The target was a thioesterase domain-containing protein from Candidatus Marsarchaeota group 1.

Target sequence: MGFKLEKFGEGEVELSFSFSERIARRGGIVHGGVVMYSLDSAAGLAVMSLNEGVDQLTIELKVNFLEPLKHSPFKAKGRVLRMGSATAVAEGEVIDAKGTLCAKALGTWFLVKKGLQTPSSSFNK

Starting nanobody, numbered sequentially along its chain: EVQLVESGGGLVQTGDSLRLSCAASGSILEGSFMAWFRQAPGKQRELVARVNNEQSTLYADFAKVRFTISRDTAKQTVYLQMSSLRPEDTAVYYCAVISVSGAYWGQGTQVTVSS

In silico complex, binder last:
């Protein structure tokens, strides 16, 4: 999908991506599913940057589509609002090159704790 | 799939230097970066430094003067040169590869700085 990770850590994430025909729907605008993917990824990675457990699972992601993505490139930003013992809450937003807020999301992640067999080299997907 | 192996940790004295290494196996995705994080007992994991595919670096404030991240793309290896170590630098240091598809973490290497 052409995403580039620009910032990751301390509960904050920034992804960048550009318009292409591959992510467009009829009418020449970015498909809503791609916008949702970018928000889930940015907010989920923000949680991942603080998650000390073995995994995390999205429980809920509510997305409001505010404006079409018109001015490429786009940024998807994620920020953790709260890290609890069992759950985390994070927000996401998508902004176009002119600074227009195009979409906003709020989500909740379940934090999977250690209790599994010896883990592989990868945690916190 | 990416696997990460950290090395170079140990017990050192205040003022010493230490070089951490992290070798990555497998394919590193386009648009990813390599980073060092650390976690002291009772604290959240925090970024130390990162380097992206364009060799651009970013440091946490505590690391800007004393630590240097570098990347050897031929070996798929990232390094953290730590100078003027202090007891507050005591932590488990983790290597990470971060991309839109997720994060891959090493198992960590312990750095202990005695006074």
């Amino acid at each position: 999908m052409g995403f580039k990770l620009e910032k990751f850590g301390e509960g904050e994430v920034e992804l960048s991506f550009s318009f292409s025909e591959r992510i467009a729907r009829r009418g020449g605008i970015v498909h809503g599913g791609v916008v949702m993917y970018s928000l889930d990824s940015a907010a989920g990675l923000a949680v991942m940057s603080l998650n000390e457990g073995v995994d995390q699972l999205t429980i809920e992601l509510k997305v409001n589509f505010l404006e079409p993505l018109k001015h490429s490139p786009f940024k998807a930003k994620g920020r953790v609002l709260r890290m609890g013992s069992a759950t985390a809450v994070a927000e996401g937003e998508v902004i176009d090159a002119k600074g227009t807020l195009c979409a906003k999301a709020l989500g909740t992640w379940f934090l999977v704790k250690k209790g599994l067999q010896t883990p592989s080299s990868s945690f916190n997907k | 799939e990416v696997q990460l192996v950290e090395s170079g940790g140990g017990l050192v004295q205040t003022g010493d230097s230490l070089r951490l290494s992290c070798a990555a196996s497998g394919s590193i995705l386009e648009g990813s970066f390599m980073a060092w994080f650390r976690q002291a007992p009772g604290k959240q994991r925090e970024l130390v430094a990162r380097v992206n595919n364009e060799q651009s670096t970013l440091y946490a404030d505590f690391a800007k003067v004393r630590f240097t991240i570098s990347r050897d793309t031929a070996k798929q290896t990232v390094y953290l040169q730590m100078s003027s170590l202090r007891p507050e630098d005591t932590a488990v240091y983790y290597c990470a590869v971060i991309s839109v598809s997720g994060a891959y973490w090493g198992q960590g290497t312990q750095v202990t700085v005695s006074s």

All structures and effects on binding were computed predictions, not measurements.

The S99V variant was built from the starting design, the first parent, and was predicted to bind about equally well. In CDR3, serine had only grazed target L5 and L45, and valine grazed L45 alone. The added hydrophobic surface apparently found little to bury against, and the mutation was not kept.

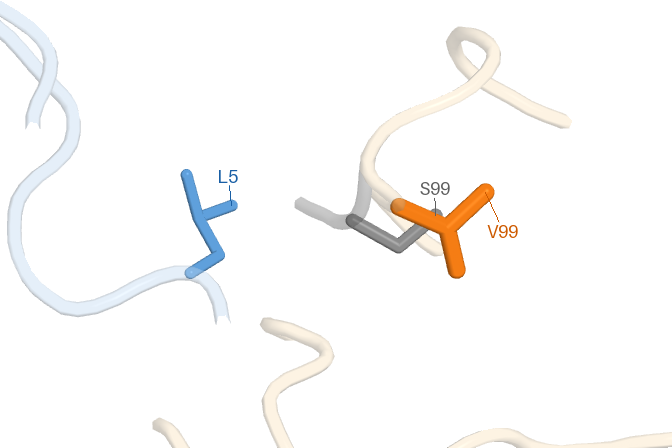
S99V is shown near target L5, with the old side chain gray, the new one orange and target residues blue. Only one of the repeated predictions is pictured each time, with dashes for its possible hydrogen bonds; a bond that most other predictions lack is treated as absent in the text.

What I98V did was boost predicted binding. Both side chains at this CDR3 position packed against L5 and F8 on a target strand. The smaller valine may have fitted more comfortably, although the unchanged contacts did not explain the gain. This variant became the parent.

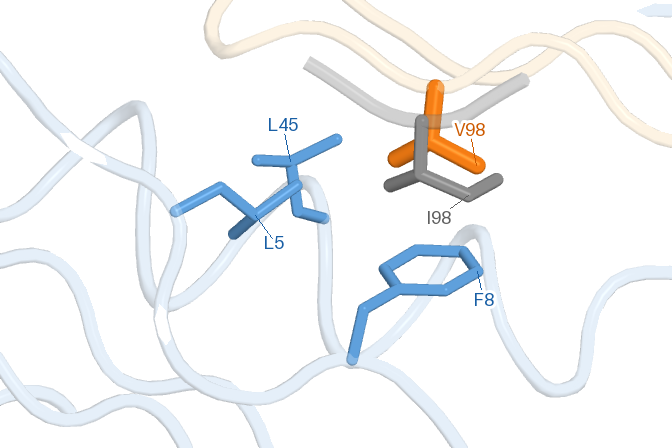
I98V is shown with target L5, F8 and L45.

F33V/R50V, when placed in the parent, shifted predicted binding sharply downward. F33 in CDR1 had rested on target L5, while R50 in CDR2 lightly touched L5 and E6. The variant could not be placed reliably on the target. Shortening both side chains may have removed supporting surface, but their effects could not be separated.

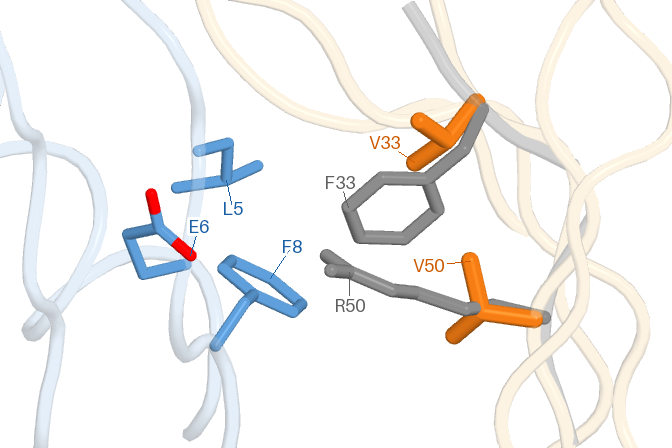
F33V/R50V is overlaid on the parent's pose beside target L5, E6 and F8.

In this binder, S101T/Y104W boosted predicted binding. Neither CDR3 position had made a steady contact before; afterward, T101 brushed target Y37 and W104 still had no consistent partner. So little contact left the gain unexplained, though an effect on loop shape was possible. Both mutations were carried forward.

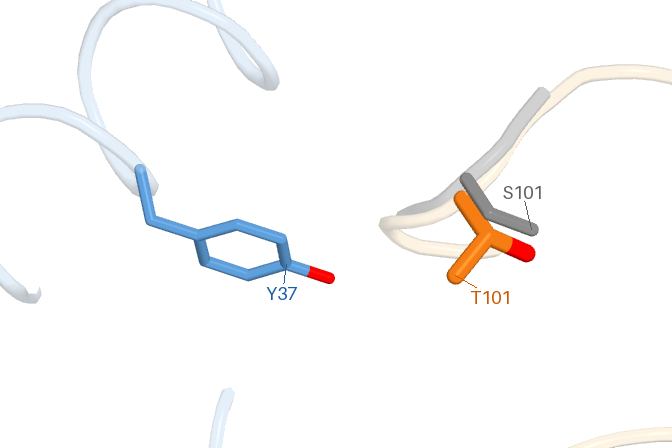
S101T is shown with target Y37.

Here V100D/A103G greatly lowered predicted binding. In the parent's CDR3, V100 packed against target F3 and L15 and formed a backbone hydrogen bond to S41, while A103 lay against target F8 and M48. The variant had no dependable pose. It both introduced a charge beside hydrophobic residues and removed a packing methyl group, so this comparison alone could not assign the loss.

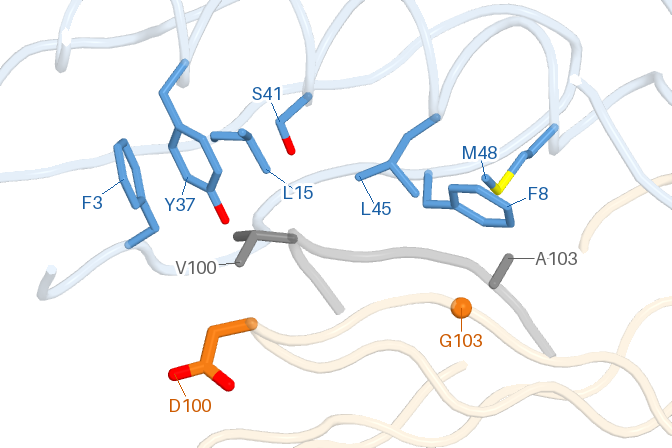
V100D/A103G is overlaid on the parent's pose among target F3, F8, L15, S41 and M48.

The F33I/V100R variant, built from the same parent, was predicted to be much the weaker binder. Binder F33 had covered target L5 and F8, and V100 had met target F3 and L15, but no clear arrangement emerged for their replacements. A long, charged arginine plausibly suited valine's site poorly, although the isoleucine could also have contributed.

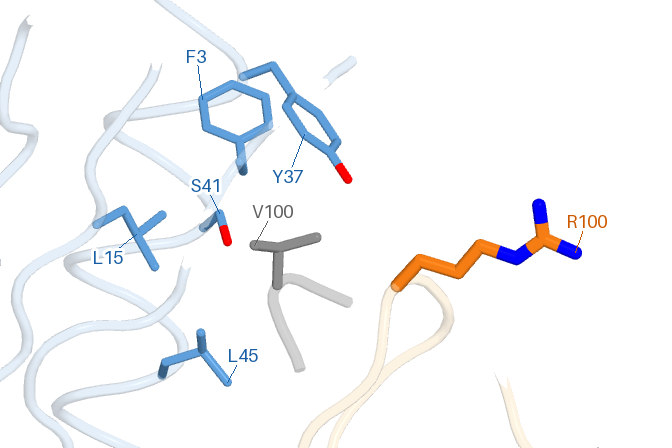
V100R is overlaid on the parent's pose near target F3, L15, Y37 and S41.

The effect of V100Y/G102Y was to reduce predicted binding severely. Beside the contacts of V100, binder G102 had just reached L45 and M48 on a target helix. Two aromatic rings may have crowded this space, or CDR3 may have needed glycine's flexibility; without a reliable pose, neither explanation could be confirmed.

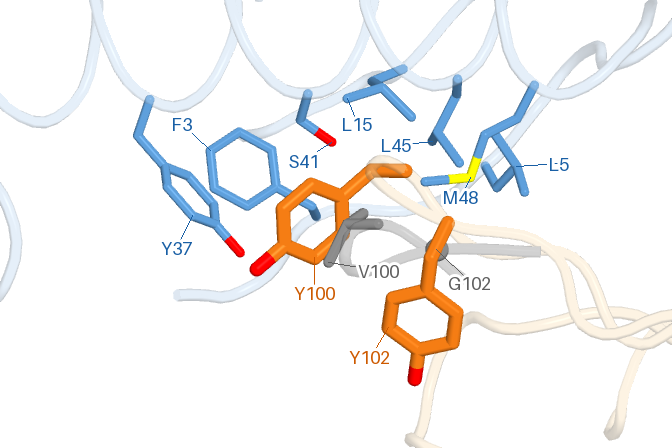
V100Y/G102Y is overlaid on the parent's pose near target F3, L15, L45 and M48.

F33I/V100D, when placed in the parent, shifted predicted binding sharply upward. Binder I33 retained target L5 but gave up F8. D100 preserved the packing against target F3 and L15 and the backbone hydrogen bond to S41, and added both packing and a hydrogen bond with Y37. Elsewhere, binder L47 gained a backbone hydrogen bond to target E10.

A carboxylate is a good acceptor for a tyrosine hydroxyl, which may explain how aspartate suited this largely hydrophobic site. Neither mutation had been tried alone, so the credit belonged to the pair, even though each had appeared in an unfavorable combination. This variant became the parent.

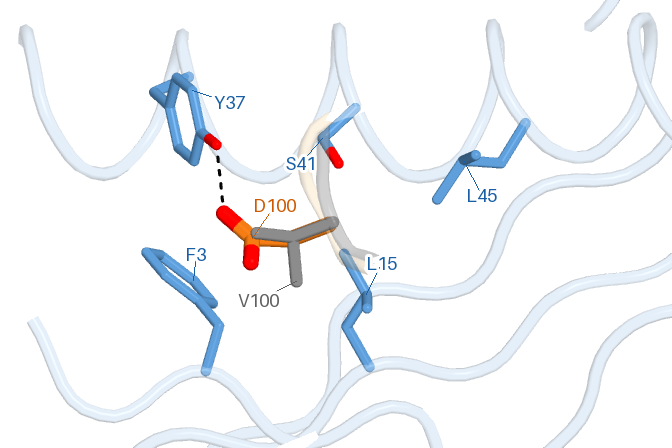
V100D is shown with target F3, L15, Y37, S41 and L45.

In this binder, A103G greatly reduced predicted binding. Alanine had packed against target F8, whereas glycine left the complex without a well-defined pose. Losing the methyl group probably cost packing, loosened the CDR3 backbone, or both. This suggested that A103G could also have accounted for the earlier loss with V100D/A103G.

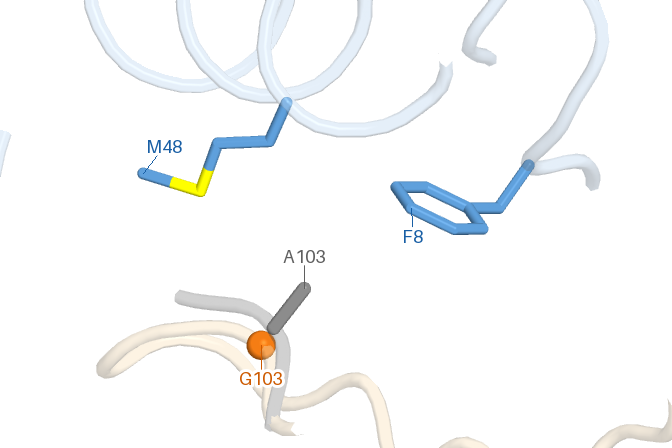
A103G is overlaid on the parent's pose beside target F8 and M48.

Here G31N lowered predicted binding steeply. G31 in CDR1 had formed a backbone-to-backbone hydrogen bond with target L5; asparagine lost that bond and merely skimmed target F3 and L5. Glycine's lack of a side chain probably allowed the close approach that the two backbones needed.

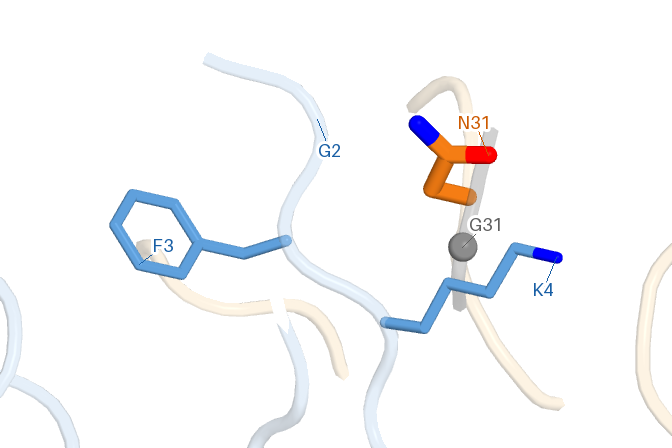
G31N is shown with target G2, F3 and K4.

The G31N/A103G variant was built from the parent and was predicted to bind far more weakly. It altered both the residue bonded to target L5 and one resting on target F8, and no trustworthy pose remained. The result agreed with the cost of each mutation alone.

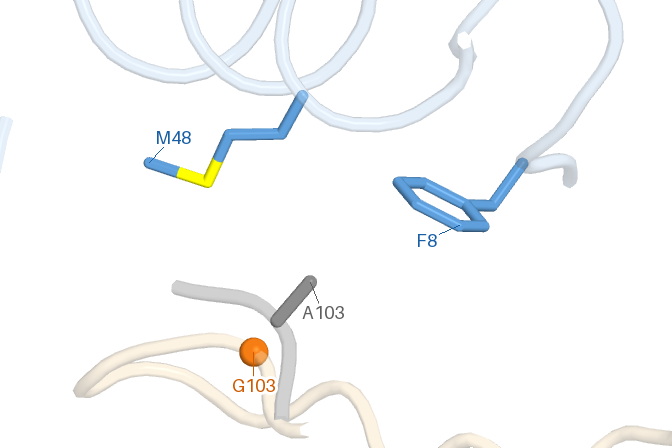
A103G from G31N/A103G is overlaid on the parent's pose near target F8 and M48.

What R50K did was reduce predicted binding drastically. Arginine had donated a hydrogen bond to the backbone of target E6, and the lysine variant could not be positioned with confidence. Since the positive charge was conserved, arginine's longer reach and planar array of donors were probably what mattered.

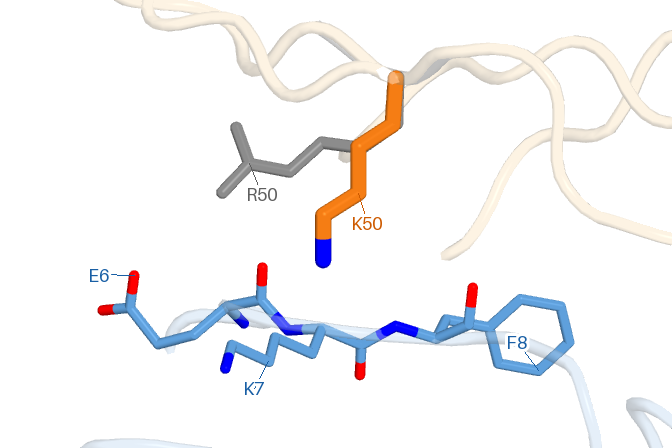
R50K is overlaid on the parent's pose beside target E6, K7 and F8.

D100S, when placed in the parent, caused a large unfavorable shift in predicted binding. Serine kept the packing with target L15 and the backbone bond to S41, but lost F3 and both interactions with Y37. Farther away, binder R45 and L47 lost their hydrogen bonds to target S49 and E10, respectively, and binder A103 no longer packed against target F8. Serine may have been too short to span the site, unsettling the wider interface.

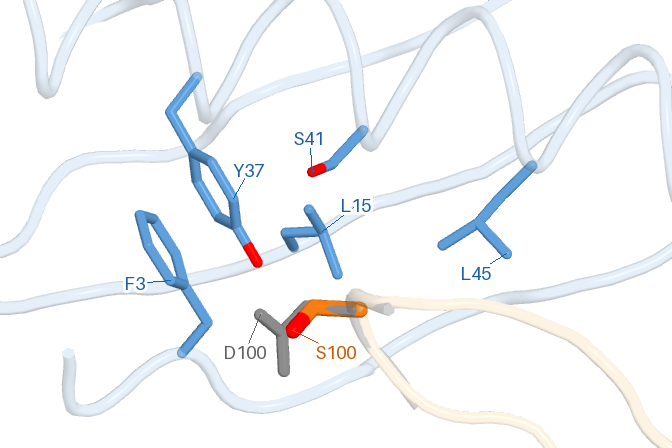
D100S is shown with target F3, L15, Y37, S41 and L45.

In this binder, Q55G/A103G strongly reduced predicted binding. Q55 in CDR2 had no persistent target contact, whereas A103 had leaned on target F8. The variant's placement was uncertain. A103G was a sufficient likely cause, leaving the effect of Q55G unknown.

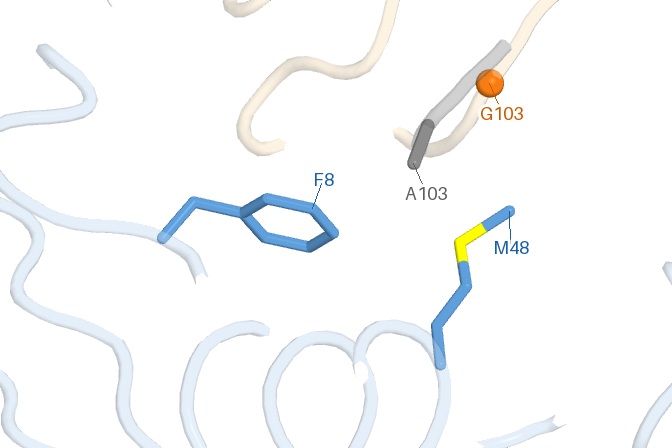
A103G from Q55G/A103G is shown with target F8 and M48.

Here E30S/A103G lowered predicted binding by a wide margin. E30 in CDR1 had made only glancing contact with target F3, and the variant yielded no reliable complex. Removing the alanine beside target F8 again offered the simplest explanation and obscured any contribution from E30S.

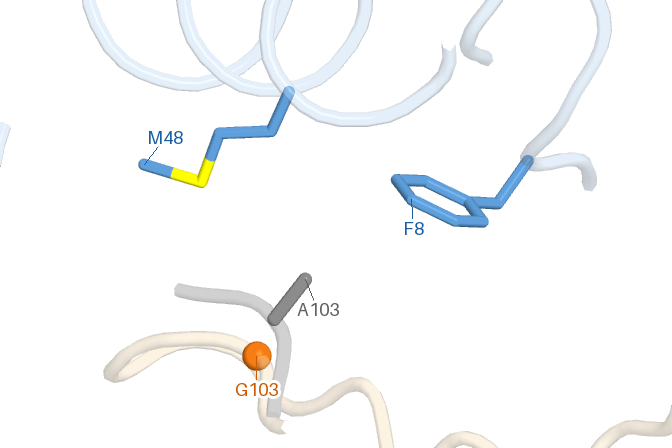
A103G from E30S/A103G is overlaid on the parent's pose near target F8 and M48.

The L58M/D100Q variant, built from the parent, was predicted to be a far weaker binder. L58 in CDR2 had packed against target K7, and D100 had engaged target F3, L15, Y37 and S41. Neither replacement could be placed reliably. The longer, neutral glutamine may have mismatched aspartate's site, but methionine's share was unresolved.

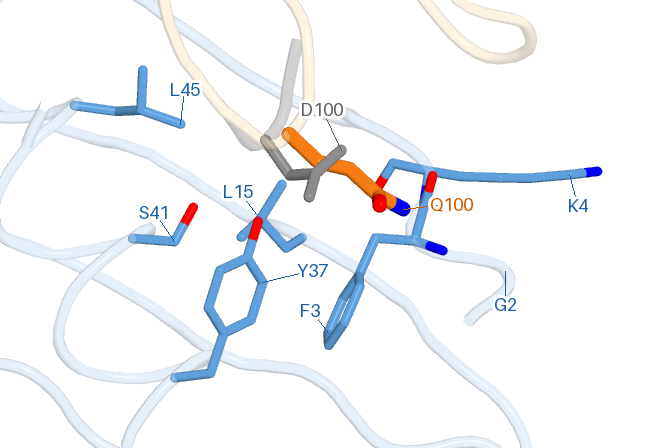
D100Q is overlaid on the parent's pose among target F3, L15, Y37 and S41.

The best design overall carried F33I/I98V/V100D/S101T/Y104W. It was predicted to bind far better than the starting nanobody, with moderate confidence in its modelled interface.

Final sequence: EVQLVESGGGLVQTGDSLRLSCAASGSILEGSIMAWFRQAPGKQRELVARVNNEQSTLYADFAKVRFTISRDTAKQTVYLQMSSLRPEDTAVYYCAVVSDTGAWWGQGTQVTVSS

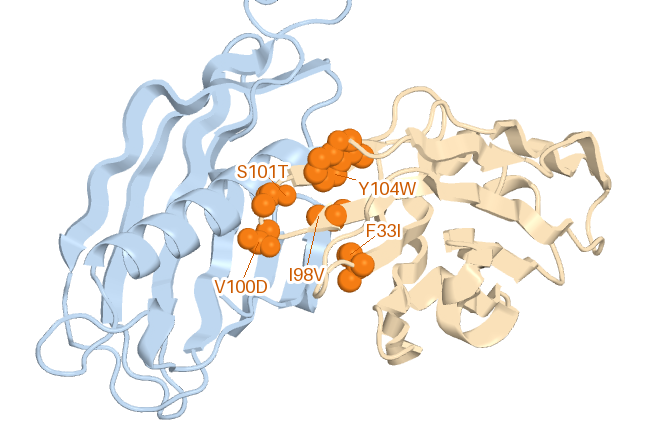
The final complex is shown with the target pale blue, the binder pale orange and side chains differing from the start as orange spheres.

The predictions favored a binder that combined compact hydrophobic packing with hydrogen bonds along the target strand bearing L5 and F8. Valine at binder position 98 and alanine at 103 supplied packing, while glycine at 31 and arginine at 50 bonded to the target backbone. At 100, aspartate, introduced together with isoleucine at 33, was preferred beside target F3, L15 and Y37. Binder L58 lay against target K7, and the framework also took part: F37 and W105 packed against target F8, Q39 bonded to target E52, L47 to target E10, and R45 to the backbone of target M48, S49 and N51.

The clearest predicted liabilities were G31N, R50K, D100S and A103G, each costly on its own. Arginine, tyrosine and glutamine at 100 also appeared unfavorable, but were seen only alongside other mutations, and the contrasting results with aspartate showed how much a companion mutation could change the verdict.